Side-chain choices in a minibinder against RsfS

The target was RsfS from Spirochaetota, a ribosomal silencing factor that keeps bacterial ribosomal subunits from joining.

Target sequence: MILTGGIVKTEIHEQARGCAKALSDGKGLEISIIDLTELGSWTDFFVVAGATSITHMRGLLRNLEEHAHLQGIAALRRPQLQEDDEWCLVDYGDFVVHIMSQGARQFYDLESLWHEGQIERLAE

Starting binder, 76 residues: MRRFRRMSFEELAARVKRAIKKIKDEPAKKYYERALKFFEKTYKKYEREGFEEDILDAIRMLLFMVLEEAEEEASQ

Here is the predicted structure of the unmutated complex.
């Protein structure tokens, strides 16, 4: 839900994994889930995926939004993606999804910032 | 389009605080207050640990995205 008071960590983790799977189905690159729960974070997980173009980013966003709709998971804000965007953030409250161009992914390197948390890669 | 690069972390945080004060929905206000606290602690931690400026730019970019969300909420 919006805040974590009534949802256990395992349920939130599975919601994040489901969104990661939706990004994988859209051919998202190097998909990672960063567990922030032991870091005192305001949100429990980051899901990070790379995209090859703005067109690919839009496709990933559509796949993500369709999955979230089917699962009853609501974003806090409707994401807006402009033609020159390199980083699309979708905030679900309990977790946040990052769809990034490969250049932005490499430059900002989100996994290195929170490597003290557990990092799960979707290499299934 | 990379206007956040010209804003210091302190400038971004100050703008987020001002947006939060205008938010009427209490659950949303608390959400952004927790986010701001997390980014302030995280930025100070990595700055002390000597992370390079380009890595610290990721934290500033995230705070800029939080700012956009908070300002949109404040305008509701």
């Amino acid at each position: 839900m919006i805040l974590t008071g009534g949802i256990v960590k395992t349920e939130i983790h599975e919601q994040a994994r489901g969104c990661a799977k939706a990004l994988s189905d859209g051919k998202g690159l190097e998909i990672s889930i960063i567990d922030l729960t032991e870091l005192g974070s305001w949100t429990d997980f980051f899901v990070v995926a790379g995209a090859t173009s703005i067109t690919h980013m839009r496709g990933l966003l559509r796949n993500l939004e369709e999955h979230a709709h089917l699962q009853g998971i609501a974003a806090l804000r409707r994401p807006q993606l402009q033609e020159d965007d390199e980083w699309c953030l979708v905030d679900y409250g309990d977790f946040v999804v990052h769809i990034m161009s490969q250049g932005a992914r490499q430059f900002y390197d989100l996994e290195s910032l929170w490597h003290e948390g557990q990092i799960e890669r979707l290499a299934e | 389009m990379r206007r956040f690069r010209r804003m210091s972390f302190e400038e971004l945080a100050a703008r987020v605080k001002r947006a939060i004060k205008k938010i009427k929905d209490e659950p949303a206000k608390k959400y952004y207050e927790r986010a701001l606290k997390f980014f302030e602690k995280t930025y100070k931690k990595y700055e002390r640990e000597g992370f390079e400026e380009d890595i610290l730019d990721a934290i500033r970019m995230l705070l800029f995205m939080v700012l956009e969300e908070a300002e949109e909420e404040a305008s509701q």

The site offered hydrophobic side chains from the target's loops (W42, W114), strands (W87, L89) and helical regions (F107, Y108, L113), along with charged R77 and D91. The binder faced it mainly through helices 2 and 3. All structures and changes in binding below were predicted, and none was measured. Each variant was built from, and compared with, the best design so far, called the incumbent. Substitutions were always in the binder.

1. F39→H replaced a helix 2 phenylalanine that rested on target W42. Predicted binding was weaker. No reliable pose emerged, perhaps because polar histidine was a poorer partner for the tryptophan ring.

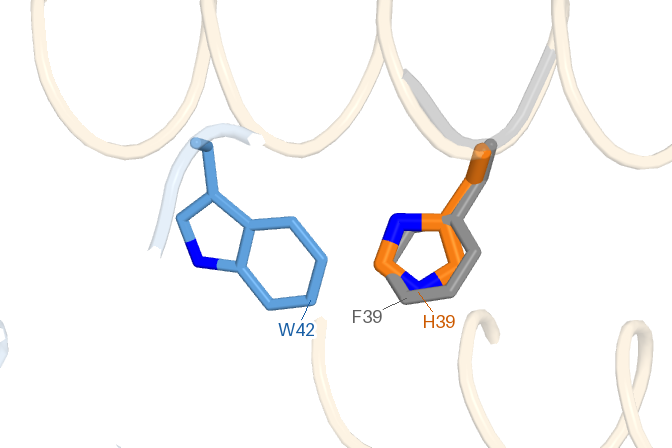
F39→H beside target W42, laid onto the earlier pose, with the old side chain gray, the new one orange and target residues blue. In every panel, a dashed line is a polar contact in that particular model; the discussion ignores those that don't recur across predictions.

2. M1→Y/F38→M/E69→R altered a terminal residue with no steady contact, a helix 2 ring against target G40, S41, W42 and W114, and a helix 3 glutamate beside target R77 and like-charged D91. The score was about level, and the incumbent stayed. The binder docked differently: Y1 met target L39, M38 met target W87, M100, A104 and Y108, and R69 hydrogen-bonded to target S112. This therefore said little about charge repulsion in the original pose.

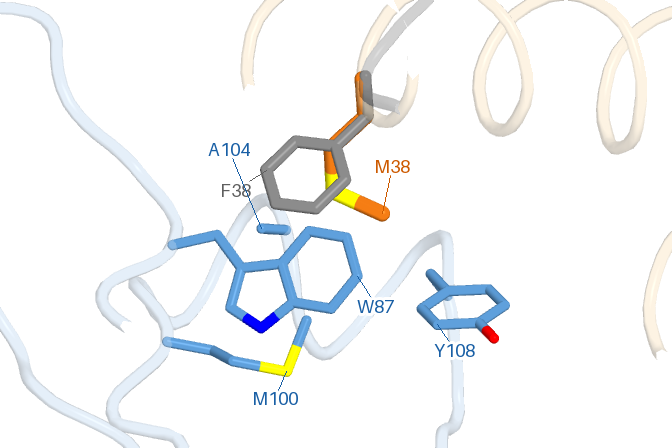
F38→M with target W87, M100, A104 and Y108, the old binder laid onto the new pose.

3. R34→Y/F38→Y changed helix 2, where R34 grazed target W42 and F38 lay along the same loop. The variant was inferior by the score. It could not be placed confidently, so neither tyrosine could be singled out.

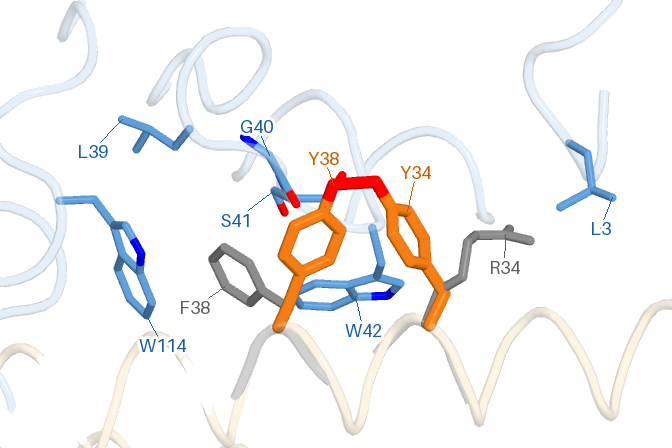
R34→Y/F38→Y laid onto the earlier pose, near target G40, S41, W42 and W114.

4. L62→F enlarged a helix 3 leucine that touched target W87 and W114. A weaker binder was expected. The pose was uncertain, and the rigid ring may have been too bulky for the space by these tryptophans.

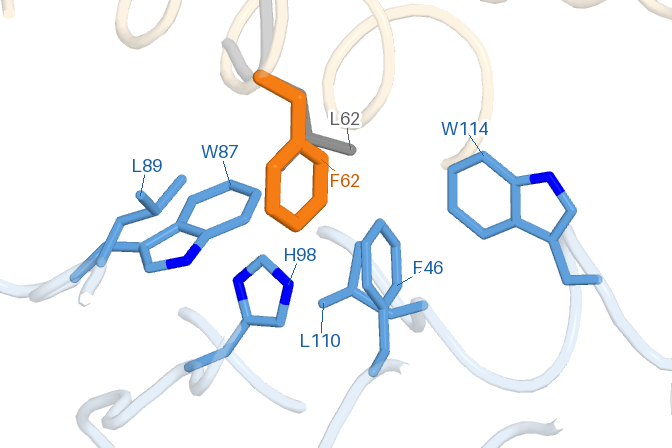
L62→F laid onto the earlier pose, among target F46, W87, H98 and W114.

5. A58→G/E72→D trimmed helix 3, where A58 contacted target Y108 and E72 formed a salt bridge with target R77. Predicted binding weakened, with no dependable pose. Glycine could have destabilized the helix, or aspartate could have fallen short of the arginine.

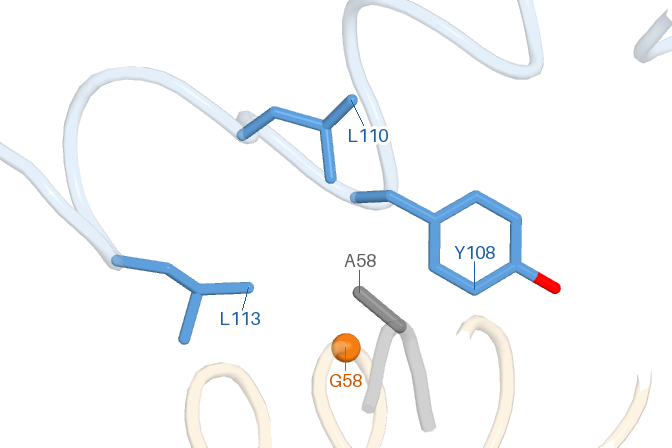
A58→G near target Y108, L110 and L113.

6. A35→L/D54→R replaced a helix 2 alanine against target W42 and a helix 3 aspartate against target F107. By the score, the pair was inferior. Its placement was unresolved; crowding by leucine was one possibility, but the effects were not separated.

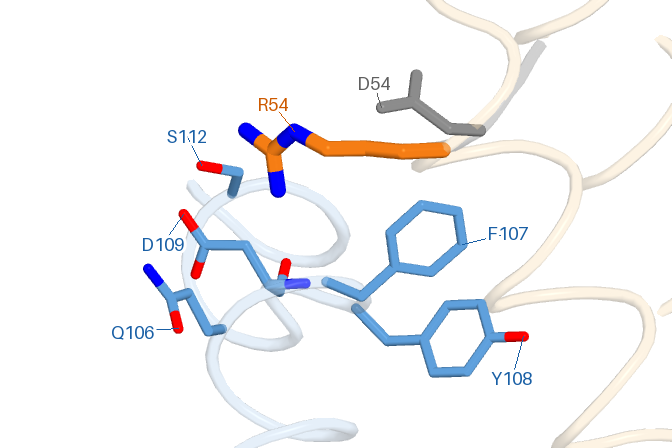
D54→R near target F107, Y108, D109 and S112.

7. K45→R/L62→A/E72→H changed the salt-bridge partners of target E116 (on helix 2) and R77, plus the leucine against target W87 and W114. Predicted binding was weaker, and no convincing complex formed. Lost hydrophobic bulk at 62 or lost charge at 72 could each have contributed.

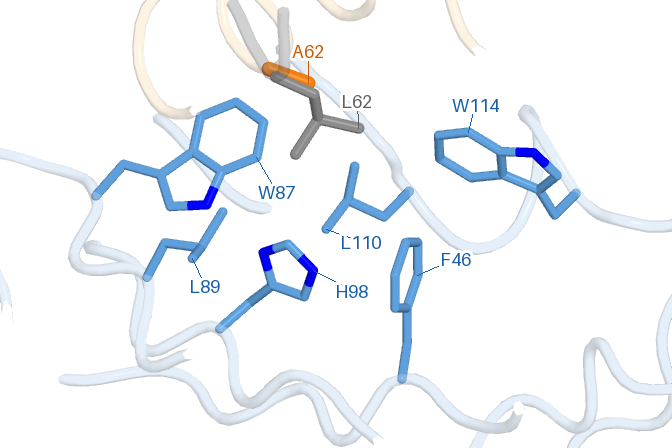
L62→A among target F46, W87, H98 and W114.

8. R34→M/F51→V/I59→Y involved light contacts from R34 to target W42 and from loop residue F51 to target S112, plus helix 3 packing by I59 against target L113. Predicted binding was essentially unchanged, and the variant was not kept. Y59 touched target L113 and W114 and hydrogen-bonded to the L113 backbone, while binder M1 reached target E86 and Y108. However, binder Y46 lost its hold on target L113, and D54 left target F107, so gains and losses plausibly cancelled.

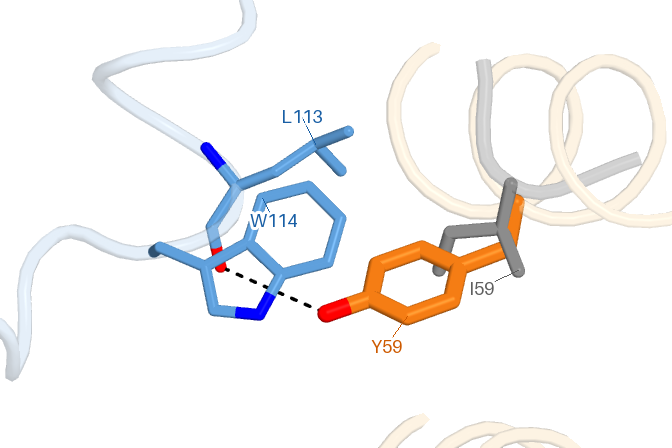
I59→Y beside target L113 and W114.

9. E72→R reversed the charge paired with target R77. This variant was expected to be a weaker binder. No trustworthy pose was found, but exchanging a salt bridge for repulsion was a likely cause.

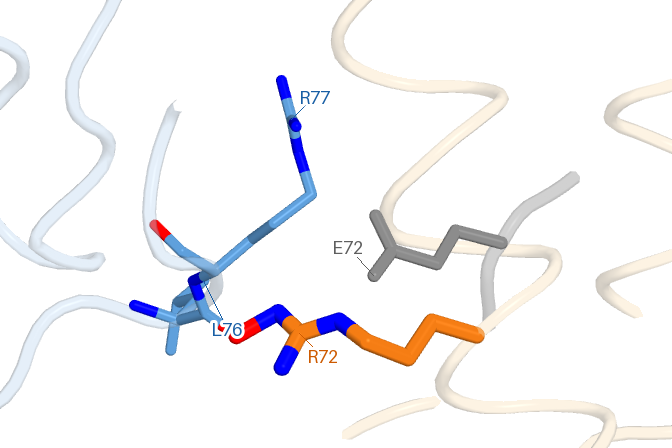
E72→R near target L76 and R77.

10. L62→I swapped the leucine against target W87 and W114 for its isomer. Predicted binding was far stronger, and the variant became the incumbent. Isoleucine kept those contacts and added target F46 and H98 on the strands. Since size was unchanged, its branching probably fitted this aromatic pocket better.

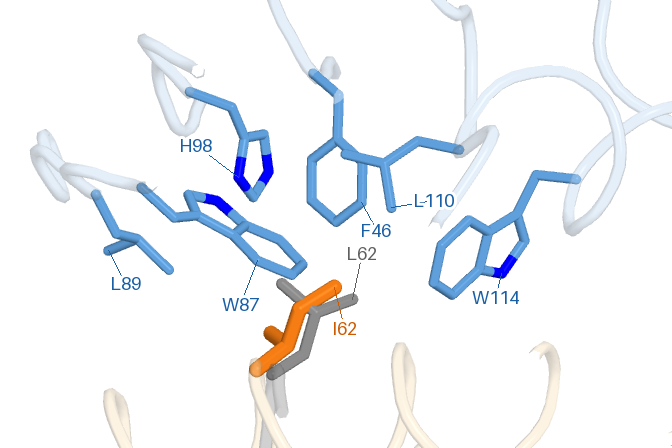
L62→I among target F46, W87, H98 and W114.

11. K41→R/V66→I changed a helix 2 lysine that brushed target L39 and a helix 3 valine with no consistent partner. The pair was superior by the score and was carried forward. R41 hydrogen-bonded to the backbone of target G40, and I66 lightly met target W42 and D91. Either the new bond or the added bulk may have helped secure that loop.

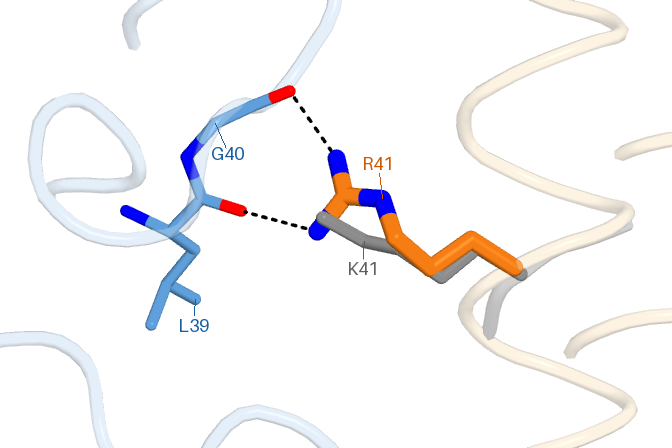
K41→R beside target L39 and G40.

12. M61→I replaced a helix 3 methionine lying on target W87. A stronger binder was expected, and the substitution was kept. I61 contacted both target W87 and Y108, suggesting that a compact, less flexible side chain bridged the rings well.

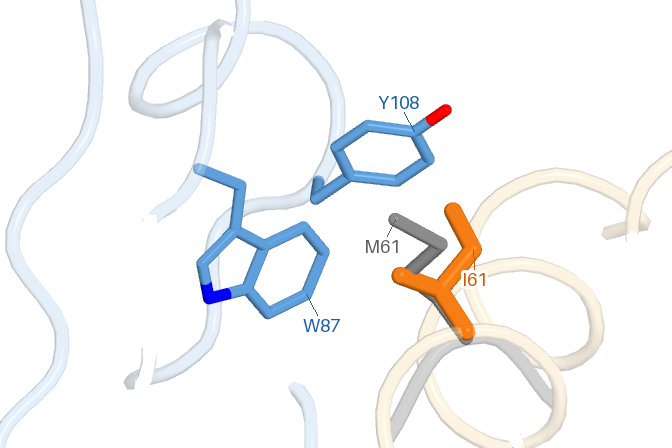
M61→I beside target W87 and Y108.

13. R34→M/M65→I altered the arginine skimming target W42 and a helix 3 methionine spanning target W87 and L89. Predicted binding was far weaker. M34 kept its marginal contact, but I65 lost target W87. That loss was the likelier cause, especially as R34→M had appeared in the neutral variant 8, although neither substitution was tested alone.

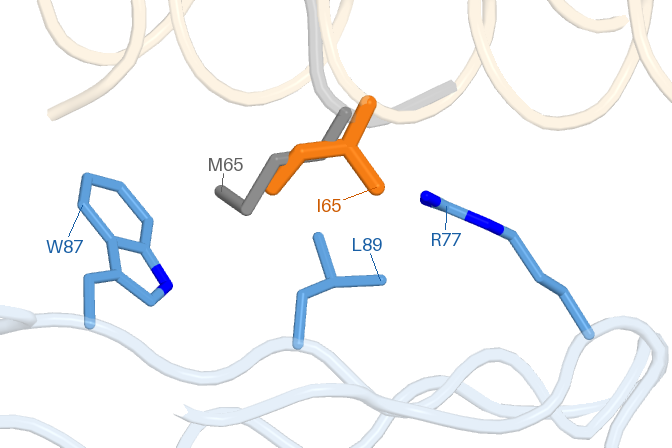
M65→I near target R77, W87 and L89.

14. Y46→F/M65→F changed that same methionine and a helix 2 tyrosine that touched target L113 and hydrogen-bonded to its backbone. The variant was superior by the score and replaced the incumbent. Binder F46 gave up the bond but retained the packing, F65 covered target W87 and L89, and binder F51 settled against target L113. Contact between binder I62 and target F46 also registered as a gain. Aromatic packing at 65 may have helped, but the credit belonged to the pair.

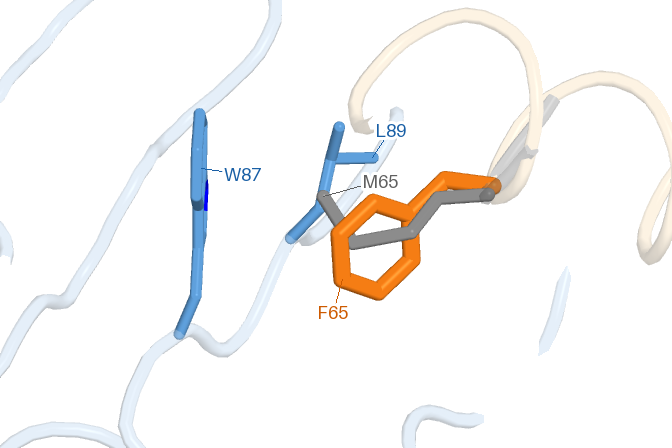
M65→F beside target W87 and L89.

15. R34→A/I62→V shortened the arginine at the edge of target W42 and the isoleucine among target F46, W87, H98 and W114. A much weaker binder was expected. A34 still grazed target W42, but V62 retained only target W87. Binder F51 left target L113, while binder T42 gained target W114. An underfilled pocket seemed the best explanation, though valine was not tested alone.

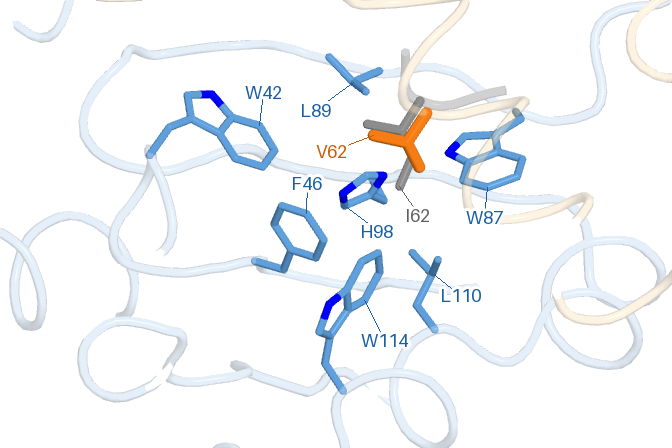
I62→V among target F46, W87, H98 and W114.

16. R2→K/D54→S/I55→A changed a loop arginine without a stable contact and helix 3 residues against target F107 and L113, respectively. Predicted binding was stronger, and all three were kept. K2 formed a salt bridge with target D84, S54 stayed on target F107, and A55 scarcely reached target L113. Target W114 now contacted binder I59 instead of I62. The salt bridge or the repacking could have accounted for the gain.

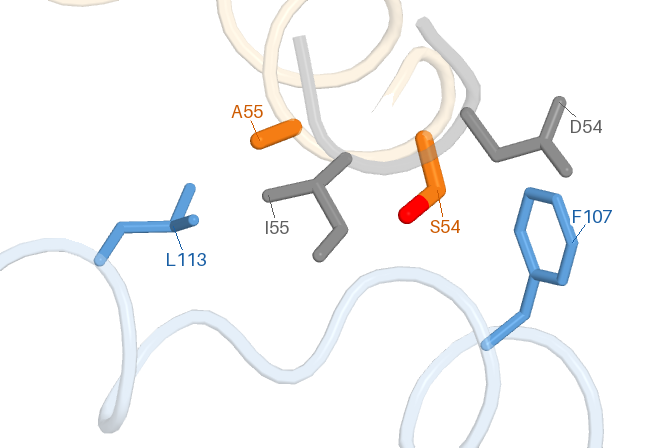
D54→S/I55→A beside target F107 and L113.

Variant 16 was the best design overall, far superior to the start by the score and with a confidently predicted interface. It carried R2→K/K41→R/Y46→F/D54→S/I55→A/M61→I/L62→I/M65→F/V66→I.

Final sequence: MKRFRRMSFEELAARVKRAIKKIKDEPAKKYYERALKFFERTYKKFEREGFEESALDAIRIILFFILEEAEEEASQ

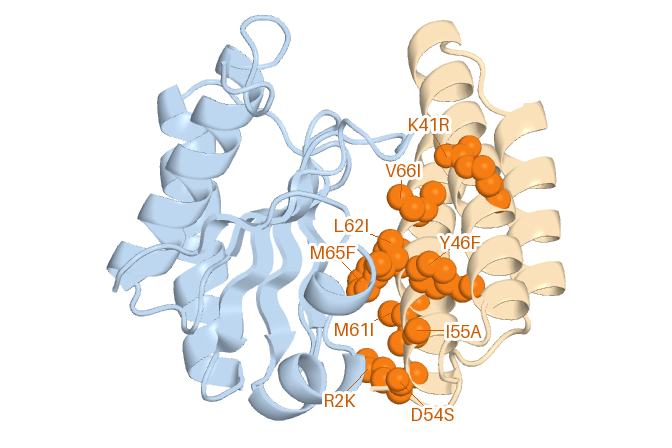
The final complex, with the target pale blue, the binder pale orange and side chains that differ from the start as orange spheres.

The predictions favored a closely fitted hydrophobic face on helix 3 around target W87: isoleucine at binder positions 61 and 62, each supported by a single substitution, and phenylalanine at 65, supported as part of a pair. On helix 2, binder Y31, A35, F38 and F39 enclosed target W42, with Y31 also hydrogen-bonding to target W42 and D91. Binder F46 and F51 covered target L113, and small A58 sat against target Y108. Around this core, the favored design paired binder K2 with target D84, R41 with the target's loop backbone, and E68 and E72 with target R77.

The predictions argued most directly against histidine at binder position 39, phenylalanine at 62 and arginine at 72. With less certainty, because other substitutions came along, they also disfavored smaller side chains at 62 and isoleucine at 65. Hydrophobicity alone appeared insufficient, since each core position favored a particular shape and reach.